# Side-chain swaps in a minibinder against a PadR-family protein

The target is transcription regulator PadR N-terminal domain-containing protein.

Target sequence: MVAPDEPRSGISQLRRGVLQFCVLAQLRDREKYAYELVRELCDAHGLVTSEGTIYPLLSRLRKDEWVSSFLRESEVGPARRYYTLTSAGRQALEKFTSDWAQFRTAVDKLLDNEEDHR

Starting binder sequence: SPVERLVRKLVRKIREAARYGPEEALETFADVASDEFVELVAGKSRRERHRIARRILRELAKLFPEYIRVFAEIMNAFLEEYYGD

Predicted starting complex, target first:
Amino acid sequence: MVAPDEPRSGISQLRRGVLQFCVLAQLRDREKYAYELVRELCDAHGLVTSEGTIYPLLSRLRKDEWVSSFLRESEVGPARRYYTLTSAGRQALEKFTSDWAQFRTAVDKLLDNEEDHR
Amino acid sequence: SPVERLVRKLVRKIREAARYGPEEALETFADVASDEFVELVAGKSRRERHRIARRILRELAKLFPEYIRVFAEIMNAFLEEYYGD
């Protein structure tokens, strides 16, 4: 049974639900450490307004086993935690990509009142 | 107290990480929050979870004022993700 969350704006709730898959997408090609993901999503894609949002998503994704992590030794500072996409995470990303395309098309059609109606 | 032990651990780890830069301080804070803060506040009411978070942040602000805004963002994001706060 789904417990209701405290109400948020429609875009805020949608963004939160989508963002975890955007994190998976940024891991598609290689492992990355958390701050790298934060920078990429905040700076290059504009999907995140708070840097703090990515860290609990990574924690959740690791709990769900969609990502795994390991500590990499550093000669310059403390060991960094790197994240990599698991087979399950890759499958979840592929399914979401397909589902999103269908969902987006349906929503856009319903929200678009600028068809040529004259 | 468990809160005091967590604060002491955070101070120790963040102090070391901060010597290498802000990225390291933030990641260290997030790592400890993911593993220990979330568990510490498990089963507590929303009011109590936020009281504990504010207490931790107040102690960290004394030593790391330059990071406290982002630490608070991270802490609040963990409360939202795990508890819907």

All structures and changes in binding described here come from prediction, not from measurement.

## 1. A30V + E73Y

In the starting binder, the first baseline, A30 on helix 2 rests against target Y55, and E73 on helix 4 hydrogen-bonds to target S50. Predicted binding is essentially unchanged, so neither swap is kept. V30 still meets target Y55, while Y73 retains the hydrogen bond and lies against target S50 and G52. Binder I74 and F78 lose contact with target Y55, which may offset gains elsewhere.

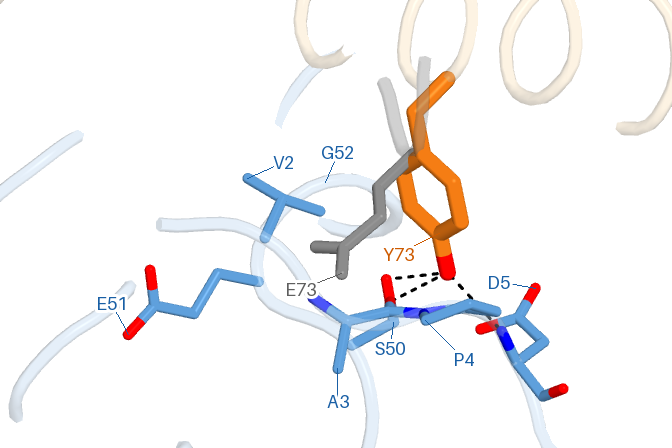
E73Y, with the old side chain in gray, the new one in orange and target residues, including S50, E51 and G52, in blue. In every panel, a dashed line is a polar contact in that particular model; the description keeps to bonds found in a majority of the models.

## 2. D35Y + F78W

Binder D35 on helix 2 forms a salt bridge with target R62, and F78 on helix 4 contacts target Y55, P56 and S59. The candidate ranks lower and is dropped. Y35 replaces the salt bridge with a hydrogen bond, and W78 reaches the same residues as phenylalanine. The larger ring may fit poorly, although the two effects cannot be separated.

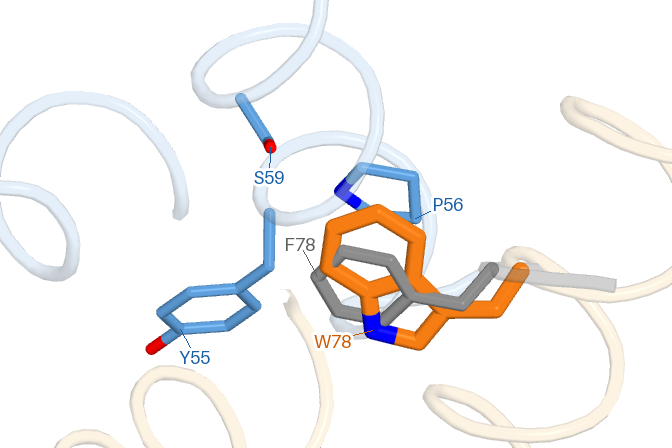
F78W beside target Y55, P56 and S59.

## 3. L26F + E27Q

On binder helix 2, L26 only grazes target E51 and Y55, while E27 contacts target A34 and hydrogen-bonds to the backbone of target Y35. Predicted binding is greatly improved, and this candidate becomes the baseline.

The binder shifts on the target. Both F26 and Q27 now lie against target Y55, and Q27 hydrogen-bonds to that residue's backbone and to target Y83. Binder E23 takes over the bond to target Y35, and E24 gains a salt bridge with target R81. An aromatic ring plausibly suits the tyrosine surface, and glutamine can donate hydrogen bonds where glutamate cannot, but the credit belongs to the pair.

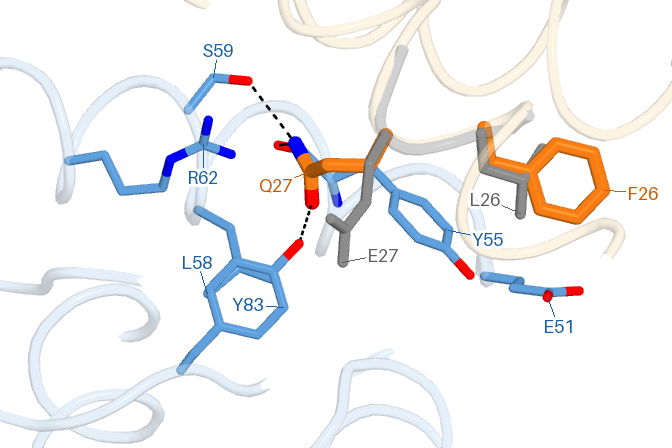
L26F + E27Q near target Y55 and Y83, with the old binder superimposed on the new pose.

## 4. E24W + D35W

On helix 2 of the new baseline, E24 and D35 form salt bridges with target R81 and K63, respectively. The candidate ranks about level and is not adopted. The pose moves again: W24 spreads over target V76, G77, P78 and R80 and hydrogen-bonds to the P78 backbone, while W35 finds no lasting partner. The added packing may roughly repay the lost charge pairs.

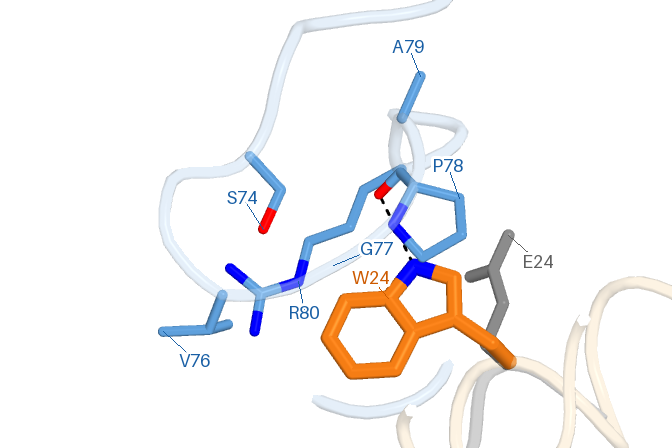
E24W with target V76, G77, P78 and R80, the old binder overlaid on the new pose.

## 5. E24Q + F26L

Binder E24 pairs with target R81, and F26 sits against target Y55. With both swaps, predicted binding is sharply reduced, and the baseline stands. Q24 hydrogen-bonds to target R81 and touches target L71, and L26 still reaches target Y55. Binder E73 also loses contacts with target S50 and E51. The missing charge, the missing ring or both could be responsible.

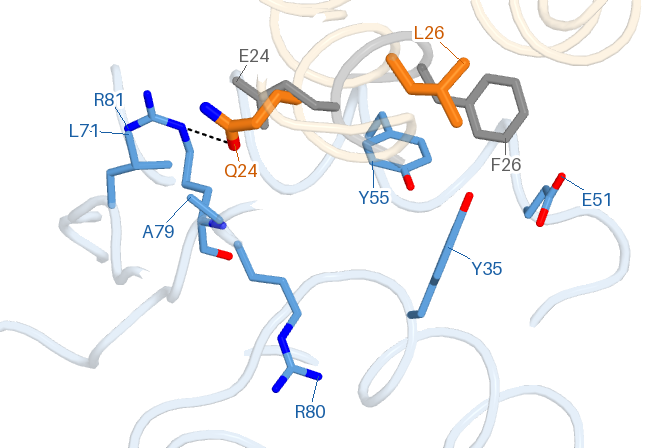
E24Q + F26L among target residues including Y55, L71 and R81.

## 6. R46A

R46, on binder helix 3, has no persistent contact with the target. Predicted binding is about the same, and arginine stays. A46 makes no lasting contact either, which suggests that this position contributes little to the interface.

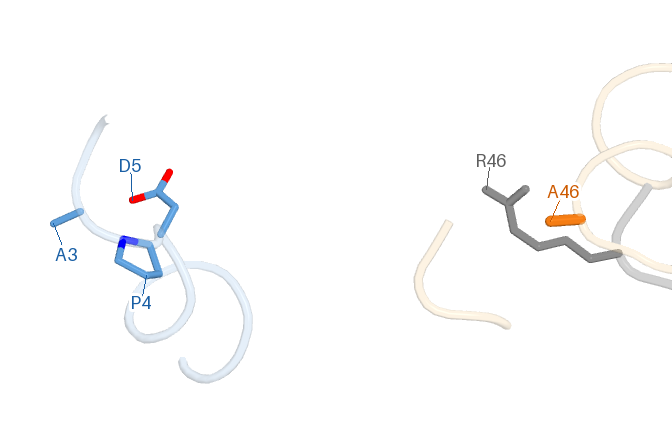
R46A shown with target A3, P4 and D5.

## 7. E81M

E81 on binder helix 4 forms a salt bridge with target R60. The candidate is predicted to bind better and becomes the baseline. M81 lies against target P56, L57 and R60, and the backbone of binder D31 gains a hydrogen bond to target S59. A long nonpolar side chain probably does more here by covering proline, leucine and the arginine's hydrocarbon stem than glutamate does by pairing charges.

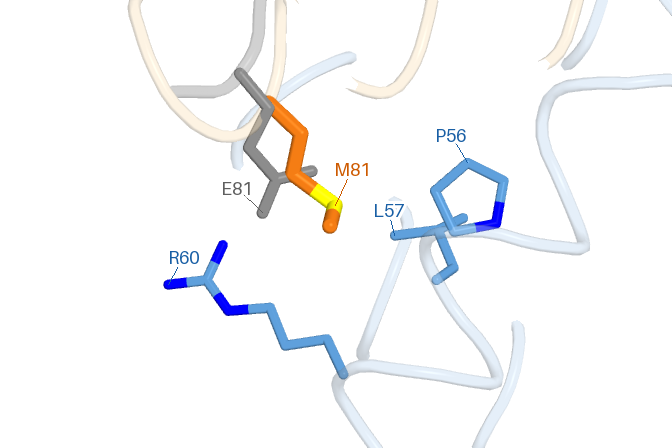
E81M beside target P56, L57 and R60.

## 8. Y20V + D35E

Y20 on binder helix 1 leans on target loop residues P78 and A79, while D35 pairs with target K63. This candidate ranks higher, and both swaps are carried forward. V20 only brushes target L71, P78 and A79, and E35 holds no stable contact. These losses do not explain the improvement, but they suggest that neither original contact is essential.

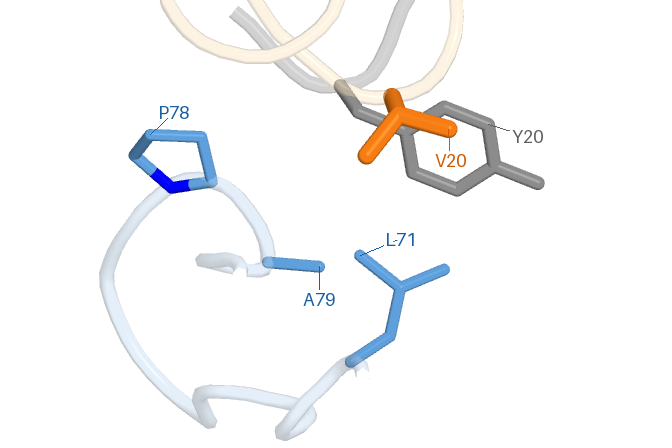
Y20V with target L71, P78 and A79.

## 9. I56L + F78I

Binder I56 on helix 3 has no regular target partner, and F78 now touches only target P56. The ranking hardly moves, so the baseline is retained. Binder L56 likewise stays out of the interface, and I78 preserves the proline contact. An aromatic ring thus appears unnecessary at binder position 78.

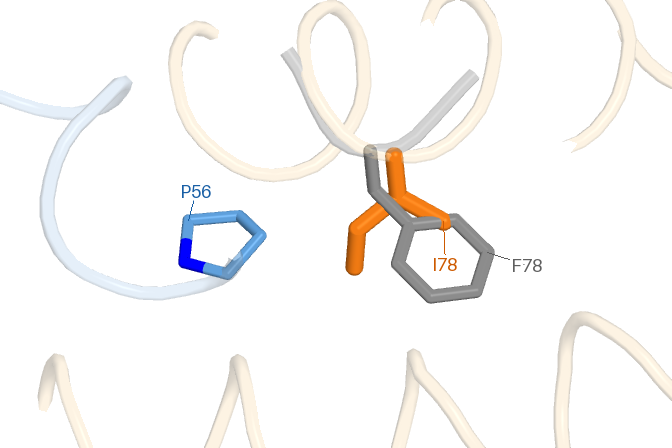
F78I next to target P56.

## 10. D31S + N76F

D31 on binder helix 2 hydrogen-bonds to target S59 and forms a salt bridge with target R62, while N76 on helix 4 touches target M1. The candidate is predicted to bind far worse and is discarded. S31 scarcely reaches target S59, F76 has no consistent partner, and binder E23 and Q27 lose hydrogen bonds to target Y35, Y55 and Y83. Removing the aspartate may loosen the polar network along helix 2, though N76F could contribute.

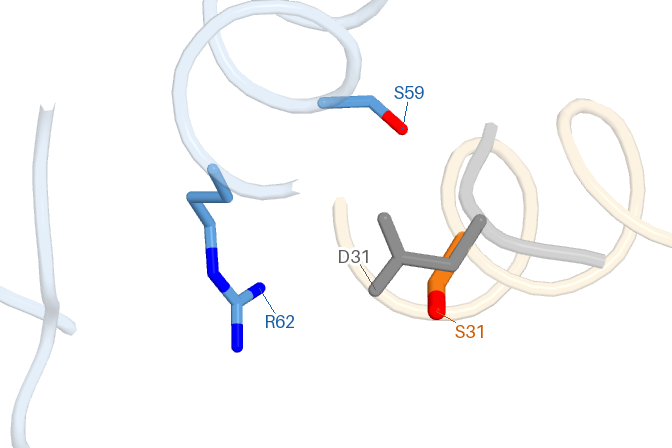
D31S with target S59 and R62.

## 11. D31N

This swap alters only binder D31, the partner of target S59 and R62. Predicted binding is reduced, so aspartate remains. N31 keeps the hydrogen bond to target S59 but lacks the salt bridge, and a new bond from binder S34 to target K63 does not make up the difference. Because asparagine is close to aspartate in size, the negative charge is probably what matters.

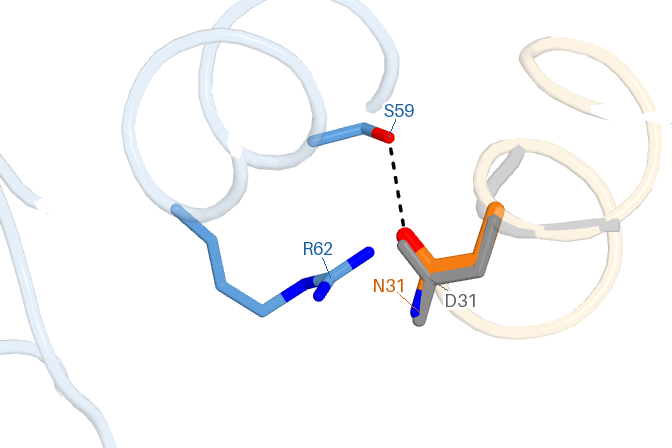
D31N with target S59 and R62.

## 12. M81L

Binder M81 covers target P56, L57 and R60. With leucine, predicted binding is effectively unchanged, and the baseline keeps methionine. L81 touches the same residues, and binder A77 gains contact with target P56. The patch seems to accept either nonpolar side chain, with no particular need for sulfur.

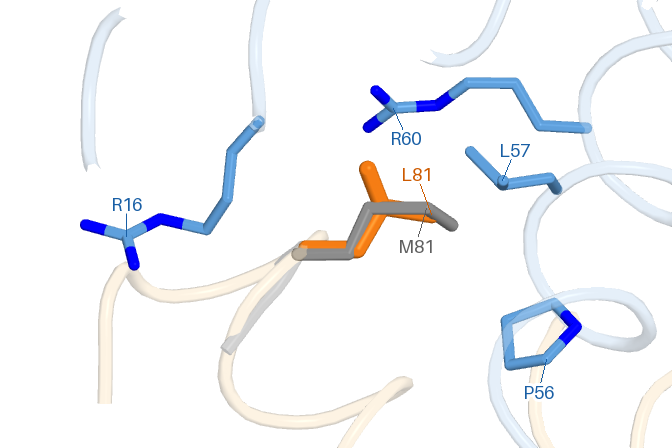
M81L among target R16, P56, L57 and R60.

## 13. E23R + Y82R

E23 on binder helix 2 hydrogen-bonds to the backbone of target Y35 and pairs with target R80, while Y82 on helix 4 only skims target R60. The candidate ranks lower, and neither swap is kept. R23 contacts target Y35 and Y55 and forms a salt bridge with target E51, whereas R82 makes no sustained contact. The new pairing may be a poor substitute for the glutamate's bonds, or R82 may be repelled by target R60.

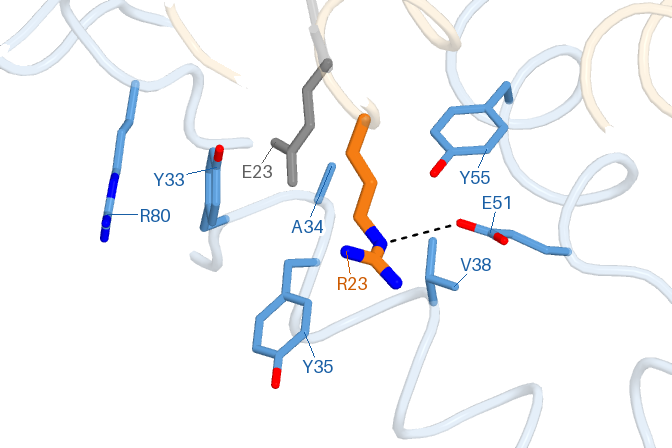
E23R with target residues including Y35, E51, Y55 and R80.

## 14. I74N

I74 on binder helix 4 lies across target G52, Y55 and P56. The candidate ranks alongside the baseline, which stays in place. N74 retains only the proline contact, but binder E73 and A77 pick up contacts with target G52 and P56, respectively. These neighbours may compensate for the lost nonpolar surface.

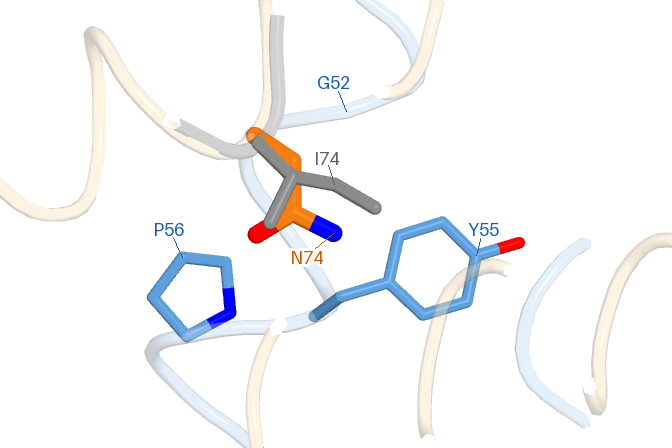
I74N beside target G52, Y55 and P56.

## 15. K44L + N76E

K44, in a binder loop, does not reliably reach the target, and N76 touches target M1. Predicted binding shows no clear change, and the swaps are set aside. Neither L44 nor E76 holds a target contact, so the interaction with target M1 appears dispensable.

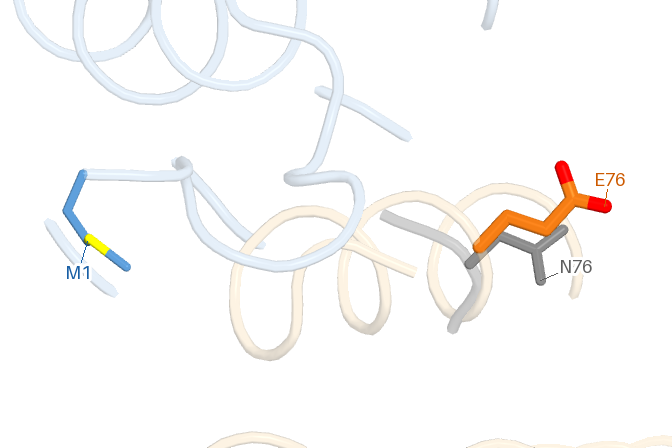
N76E shown with target M1.

## 16. N76V + F78I

On binder helix 4, N76 meets target M1 and F78 meets target P56. The candidate is predicted to bind about as well as the baseline and does not replace it. V76 gives up its contact, while I78 stays against the proline. The tolerance of both valine and glutamate at position 76 points toward D31S as the main liability in candidate 10, without proving it.

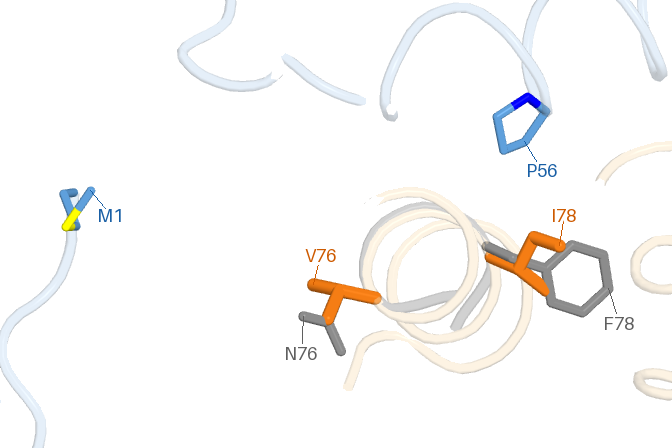
N76V + F78I with target M1 and P56.

## 17. M81V

Binder M81 spans target P56, L57 and R60 in the baseline. Valine reduces predicted binding and is not kept. V81 loses the proline and makes only glancing contact with target L57 and R60. Since methionine and leucine both cover this patch, valine is probably too short.

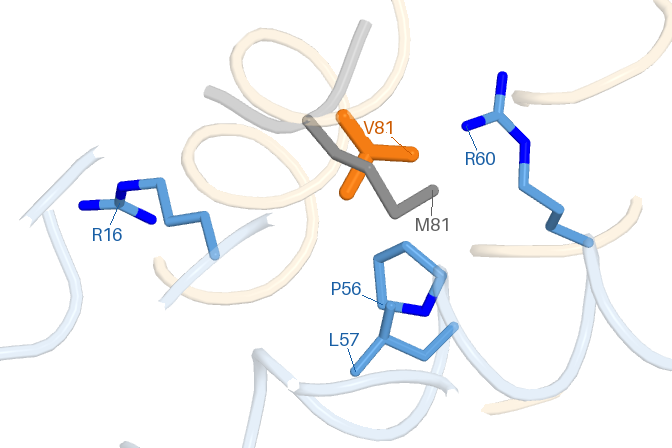
M81V among target R16, P56, L57 and R60.

## What the predictions favor

The best design overall is candidate 8, which carries Y20V + L26F + E27Q + D35E + E81M. It ranks far higher than the start, and its interface is predicted with confidence.

Final binder sequence: SPVERLVRKLVRKIREAARVGPEEAFQTFADVASEEFVELVAGKSRRERHRIARRILRELAKLFPEYIRVFAEIMNAFLEMYYGD

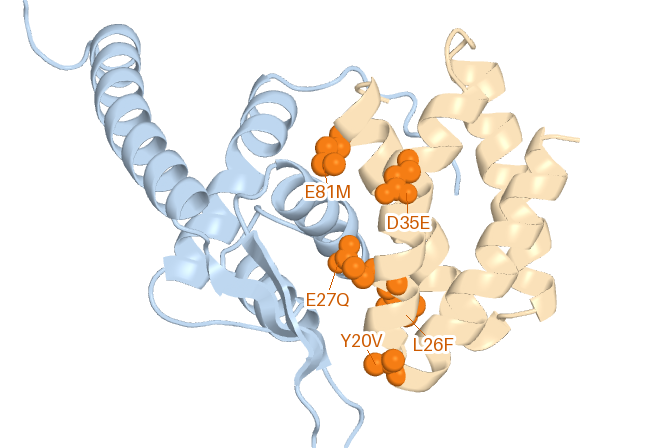
The whole final complex, with the target in pale blue, the binder in pale orange and side chains that differ from the start as orange spheres.

The predictions favor a binder whose helices 2 and 4 gather around target Y55 and P56. On helix 2, they prefer aromatic F26 together with the amide Q27, which both contact target Y55 while Q27 also bonds to target Y83. Acidic side chains flank this pair. The clearest case is D31, facing target R62. E23 and E24 face target R80 and R81, but the evidence for them comes from paired swaps, and tryptophan at position 24 is tolerated in one such pair.

On helix 4, position 81 calls for a nonpolar side chain long enough to cover target P56, L57 and R60, such as methionine or leucine. Binder position 78 accepts phenylalanine or isoleucine, positions 74 and 76 allow some variation, and the swaps tried at 44, 46 and 56 make little difference.

The predictions argue against removing the charge at binder position 31 or placing valine or glutamate at 81. They also disfavor D35Y + F78W and E23R + Y82R and, most strongly, E24Q + F26L and D31S + N76F.